Researcher: The target is NapD, the periplasmic nitrate reductase chaperone from Bacteroidota: MPIKSYLAHPHSGKKEELIQSLSTIEQCEIMPAQNKDVLILITETEDNAEEAILKEKLEAIESLKLLAMVSGFNTPQNN

The starting binder is a nanobody, numbered sequentially along its chain: EVQLVESGGGLVQPGGSLTLSCAASGFQDSPIAMAWYRQAPGKKRELVAGIFINGKTHYMDSVKGRFTISRDNAKNSVYLQMNSLRAEDTAVYYCAADGLTPDNPDGTKLYWGQGTLVTVSS

Predicted complex (target, then binder):
């Protein structure tokens, strides 16, 4: 089961809208960052195919400016 | 500046136990992800165990049931309890952490410790 973490950067003034959008997605857990207008996003999916579908769905969210993967578990591929 | 400081490595007999510790400094919040990797001579560095800020864990198959990863978010520290050690666990173990730092305000960056040697030998 792939588990990934991301920083989800909302467009200016869109943090609450992004929270609402992400909250509708079962595979996602969100946490606020203390000193930033960003969200910590942790995803868990059944397999790599489901993960790819989820990532495309996340990247399509209008209130989302940037989704940056936190790469603690992908070091051989994170050059 | 970010620093990761590992400790706890050493020489141990097969079947023995060790606890690795890693303290992270320089992050703005607790690191979003912390992990232990290991690298034996002539082999690729491989993920051993990871732990996310929400407490979810991941283990490579060969260490499940023997190793336990944990973290202390107040100290920005991660621990690896290694039990039932085998000769094939011999490697340099590296702490890794990813999270927000003052010098990278728009994203995260993966940081590495210098490694701590674990030798499992009779």

Modeller: Every structure and every change in binding here is predicted rather than measured.

Researcher: Can a variant with D to E at position 98 and L to M at position 100 out-bind the starting design?

Modeller: Yes, it's predicted to, and it becomes the running best. In CDR3, E98 keeps the aspartate's hydrogen bonds to target S71 and adds one to the backbone of G72, perhaps through its longer reach. M100 rests against target L7, as the leucine does. Either edit could be responsible.

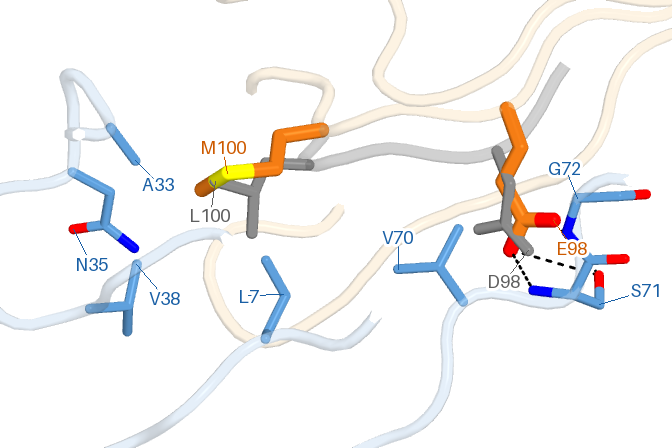
D to E at 98 and L to M at 100 near target L7, S71 and G72, with old side chains gray, new ones orange and target residues blue. Dashes in these pictures mark polar contacts in a single prediction; the discussion ignores those that don't recur across predictions.

Researcher: Suppose someone swaps F to I at position 52. Is that an upgrade?

Modeller: No, a predicted downgrade. This CDR2 phenylalanine lies against target I3, K4, S5, I42 and F73. Isoleucine keeps only I42 and F73, which suggests the ring is what reaches the target's first strand.

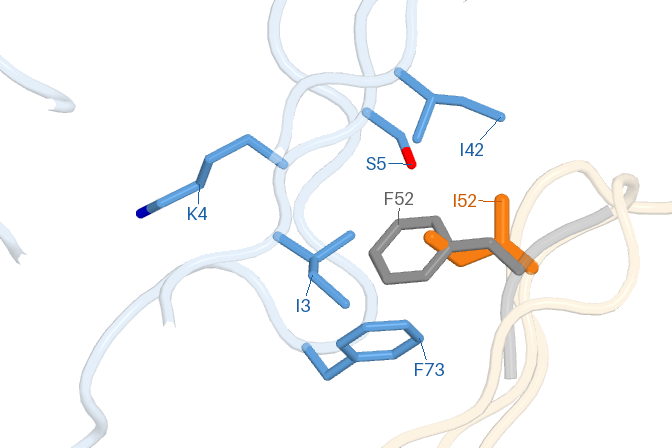
F to I at 52, with target I3, K4, S5, I42 and F73.

Researcher: What are I to V at position 51 and H to L at position 58 likely to do to binding?

Modeller: Likely nothing, the predictions say, so neither is kept. Binder residue 51 only grazes target F73 either way. L58 meets target I3 and F73, where the histidine has no steady contact, but binder F52 loses target I42. Those changes may cancel.

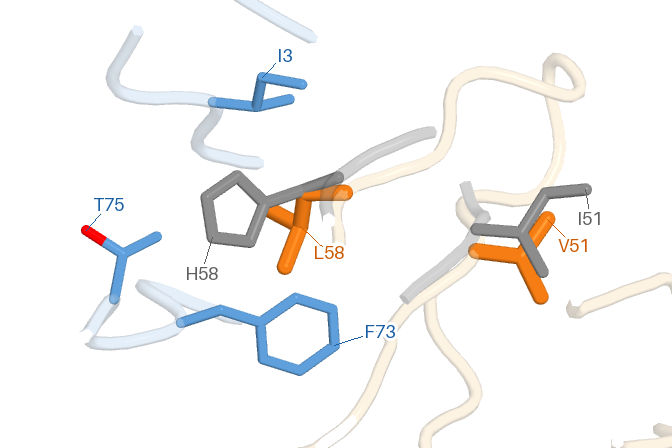
I to V at 51 and H to L at 58, with target I3, F73 and T75.

Researcher: Is the variant with I to M at position 51 and T to R at position 108 worse at binding than the running best?

Modeller: Yes, it's computed to be worse. M51 stays at the margin. In CDR3, arginine trades the threonine's contacts with target L7 and V70 for A68, and binder E98 loses its bond to target G72. A long, charged side chain may suit that nonpolar patch poorly, though the edits aren't separated.

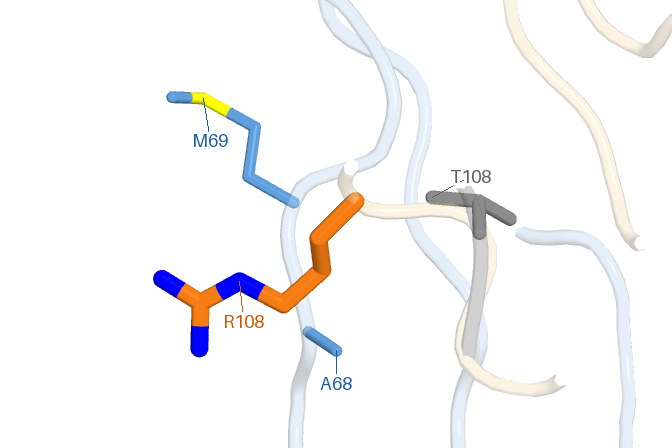
T to R at 108 near target A68 and M69, with the old binder laid onto the new pose.

Researcher: Tell me whether Q to T at position 28, with D to G at position 106, affects binding.

Modeller: It seems to: predicted binding improves, and both edits carry forward. The old residues only skim the target. Now T28 in CDR1 sits against target Q34 and hydrogen bonds to it through its own backbone, while the backbone of G106 bonds to target H9. Binder Y37 also gains target T75, and M100 gains target I40. Smaller side chains may let both loops settle closer.

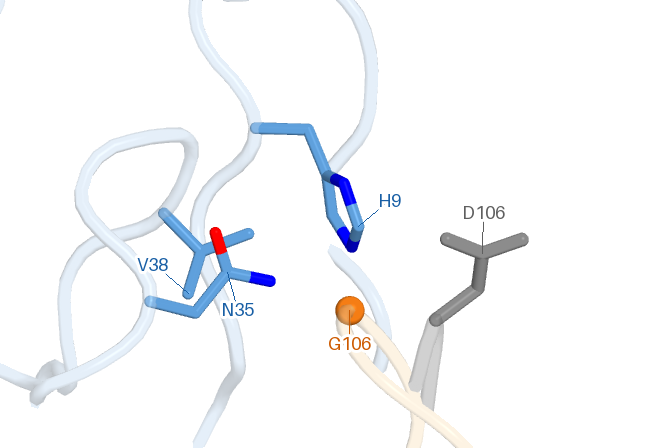
D to G at 106, with target H9, N35 and V38.

Researcher: Is the variant with F to H at position 52 going to bind worse?

Modeller: No, better in the predictions, making it the running best. Histidine touches target I3, K4 and F73, gives up I42, and hydrogen bonds to S5, which phenylalanine merely leans on. A polar ring seems to suit that serine, even though binder Y37 loses target T75 and E98 loses its bond to target G72.

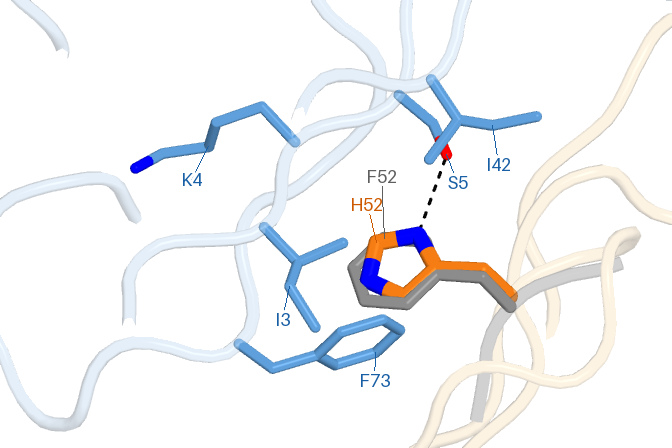
F to H at 52, with target I3, K4, S5, I42 and F73.

Researcher: Can a variant with H to T at position 52 and G to H at position 106 out-bind the running best?

Modeller: No, it's predicted to fall far short. It has no reliable placement on the target, so new contacts can't explain why. Losing the ring at 52 or crowding the backbone bond to target H9 could each contribute.

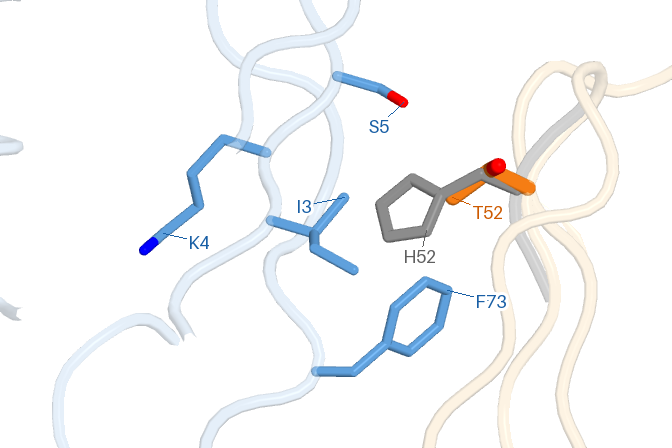
H to T at 52, laid onto the earlier design's pose, with target I3, K4, S5 and F73.

Researcher: Suppose the edit is G to D at position 107. Would that be an upgrade?

Modeller: No, more of a wash as modelled, so glycine stays. Either residue only brushes target L7. Elsewhere, binder M100 picks up target V38 while binder H58 lets go of target F73.

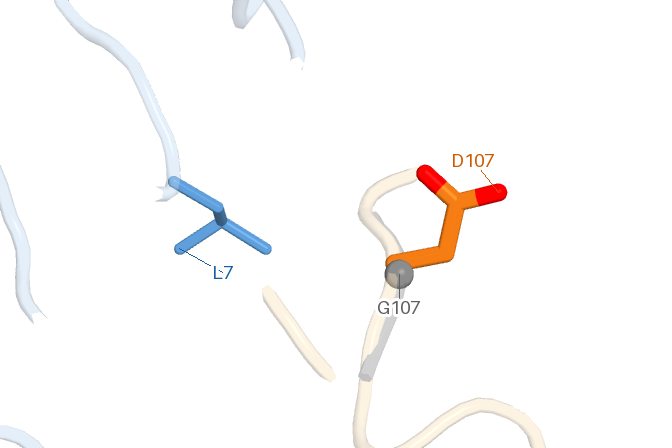
G to D at 107, with target L7.

Researcher: What's I to G at position 53 likely to do to binding?

Modeller: Likely diminish it, with a large predicted loss. This CDR2 isoleucine covers target M31 and I40, whereas glycine hardly reaches the surface. Binder T28 also loses its bond to target Q34. The hydrophobic patch apparently needs a side chain over it, and glycine may loosen the loop too.

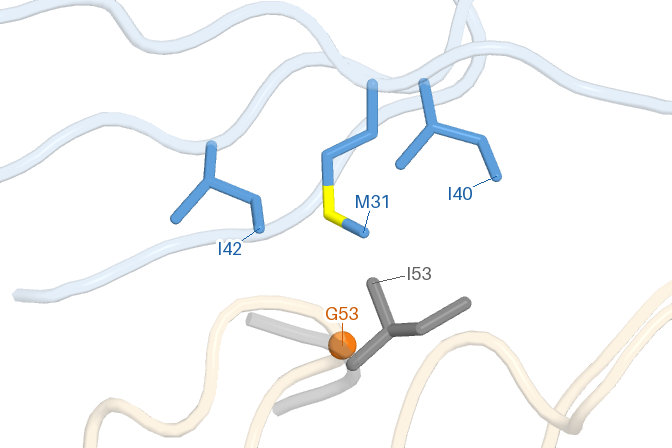
I to G at 53, with target M31, I40 and I42.

Researcher: Is the variant with M to L at position 34 and E to Y at position 98 worse than the running best?

Modeller: Yes, predicted binding is far worse, with no dependable complex to inspect. In the running best, M34 scarcely meets the target, while E98 lies on target V70 and bonds to S71. I suspect the bulky tyrosine disrupts those bonds, but can't exclude the other edit.

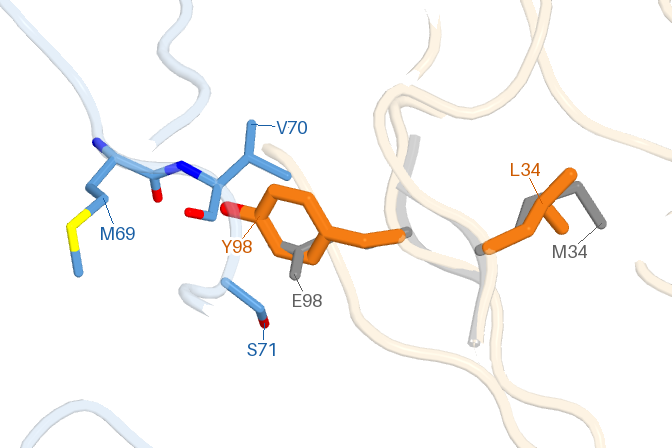
M to L at 34 and E to Y at 98, laid onto the earlier design's pose, with target M69, V70 and S71.

Researcher: Tell me whether I to V at position 51 affects binding on its own.

Modeller: It doesn't appear to in the predictions, so isoleucine stays. Both residues make only glancing contact with target F73, so trimming a carbon probably removes little.

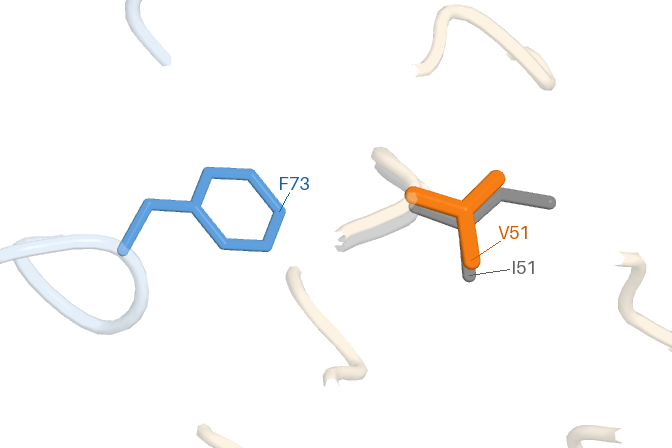
I to V at 51, with target F73.

Researcher: Is the variant with A to T at position 33 and N to R at position 54 going to bind worse?

Modeller: Yes, far worse as computed, and its placement is uncertain. In the running best, binder A33 touches target F73, while N54 hydrogen bonds to target E29 and sits against I42. Arginine might seem a natural partner for glutamate, but could be too long here. Neither edit can be blamed alone.

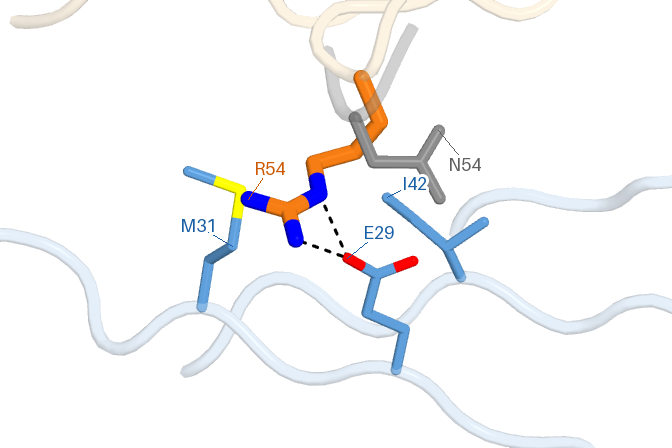
N to R at 54, with target E29, M31 and I42.

Researcher: Can the variant with H to Y at position 52 out-bind the running best?

Modeller: No, its predicted binding falls short. Tyrosine still contacts target I3 and F73, and bonds to the backbone of I3, but touches S5 without the hydrogen bond. Binder I53 also loses target I40. The larger ring may nudge CDR2 out of place.

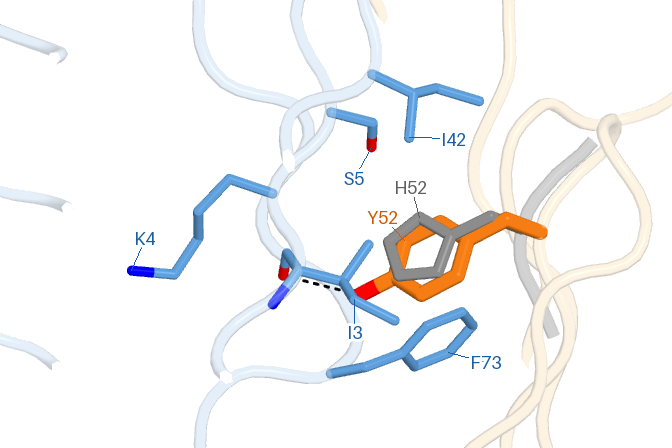
H to Y at 52, with target I3, K4, S5, I42 and F73.

Researcher: Suppose someone swaps I to L at position 32 and E to G at position 98. Is that an upgrade?

Modeller: No, a steep predicted downgrade, without a trustworthy structure. Glycine removes the carboxylate facing target S71, and leucine's different branching may spoil the fit of I32 against target L7, I40 and V70. Their shares in the loss are unknown.

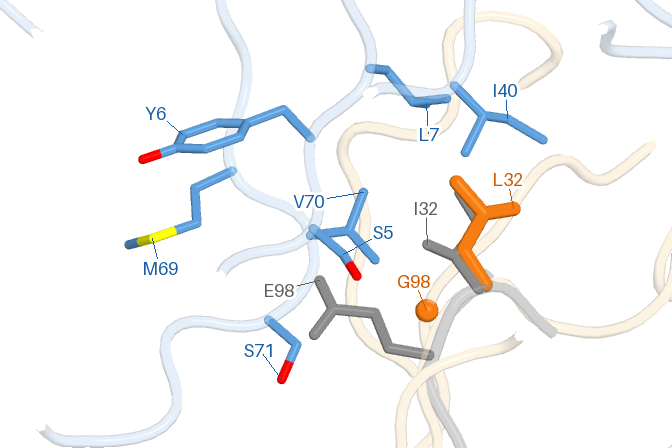
I to L at 32 and E to G at 98, with target L7, I40, V70 and S71.

Researcher: What are I to T at position 32 and I to V at position 53 likely to do?

Modeller: Likely diminish binding sharply, according to the predictions, which settle on no clear arrangement. Together these isoleucines cover target L7, M31, I40 and V70. Shrinking both, and making one polar, plausibly leaves that hydrophobic surface underfilled.

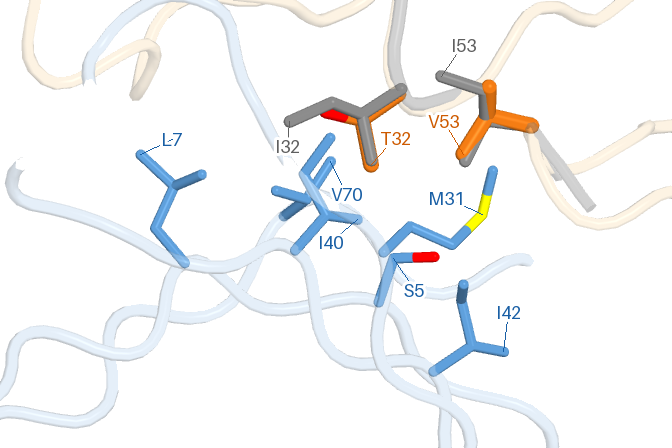
I to T at 32 and I to V at 53, laid onto the earlier design's pose, with target L7, M31, I40 and V70.

Researcher: Is the variant with A to I at position 33 worse at binding than the running best?

Modeller: No, it's predicted to be better, and the edit is kept. Alanine reaches only target F73, while isoleucine spans V70, G72 and F73, apparently filling spare room. Binder Y37 and E98 gain hydrogen bonds to the backbone of target G72, and binder L110 comes against that glycine, although T108 loses target V70.

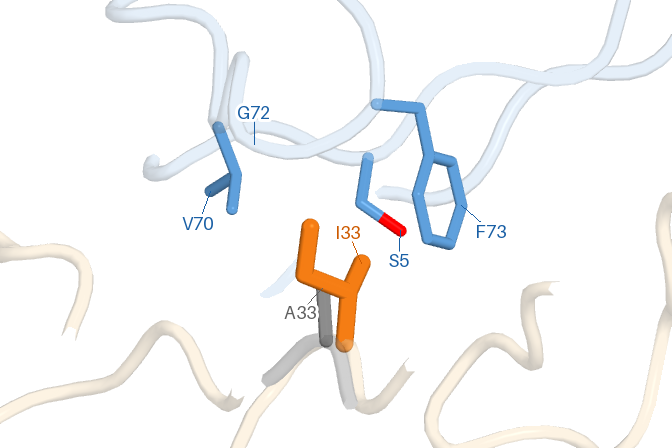
A to I at 33, with target V70, G72 and F73.

Researcher: Tell me whether H to L at position 52 affects binding.

Modeller: It seems to: modelled binding weakens greatly. Leucine contacts target I42 and F73 but abandons I3, K4 and the bond to S5, much as isoleucine misses that strand. The loss spreads to CDR1, where T28 loses its bond to target Q34, I32 leaves target L7 and I33 leaves target G72. Hydrophobicity alone seems insufficient here.

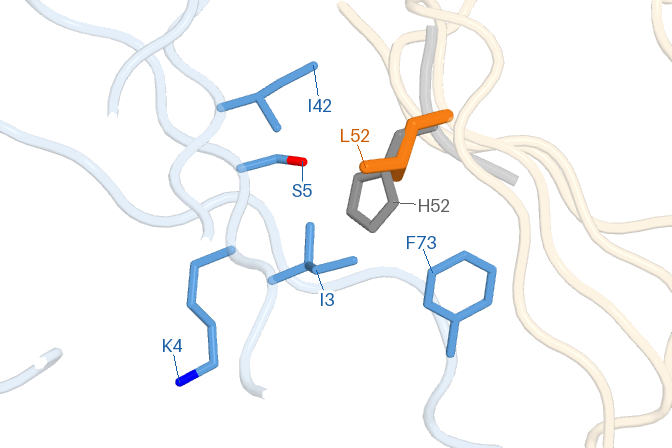
H to L at 52, with target I3, K4, S5, I42 and F73.

Researcher: Which design is best overall?

Modeller: The one carrying T28, I33, H52, E98, M100 and G106. Its modelled interface is confident, and it's predicted to bind far better than the start: EVQLVESGGGLVQPGGSLTLSCAASGFTDSPIIMAWYRQAPGKKRELVAGIHINGKTHYMDSVKGRFTISRDNAKNSVYLQMNSLRAEDTAVYYCAAEGMTPDNPGGTKLYWGQGTLVTVSS

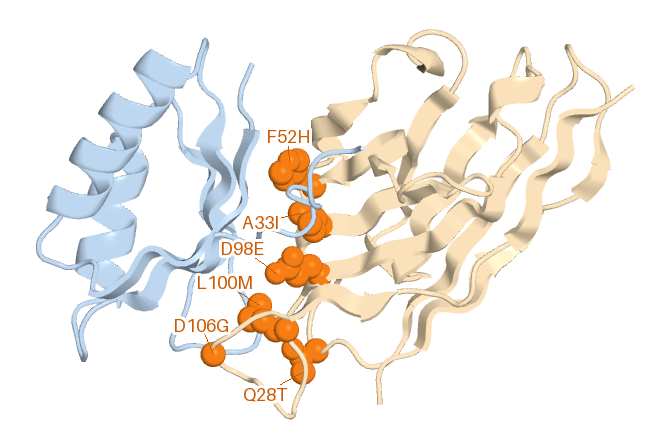
The whole final complex, with the target pale blue, the binder pale orange and side chains that differ from the start as orange spheres.

Researcher: So what does this target want from a binder?

Modeller: The predictions favor a well-filled hydrophobic center, with isoleucines at binder positions 32, 33 and 53 covering target L7, M31, I40, V70 and F73. At 52 they favor histidine, a compact ring that can hydrogen bond to target S5. Single edits support the choices at 33, 52 and 53.

Around that center they favor hydrogen bonds: E98 to the target backbone at S71 and G72, N54 to target E29, and the backbones of small residues at 28 and 106 to target Q34 and H9. M100 adds nonpolar contact with target L7 and I40. These preferences, like that at 32, rest on paired edits and are less certain.

They argue against stripping the side chain from 53, putting a branched aliphatic residue or tyrosine at 52 and, more tentatively, placing arginine at 54 or 108. Valine at 51 and aspartate at 107, both on the fringe, make little predicted difference.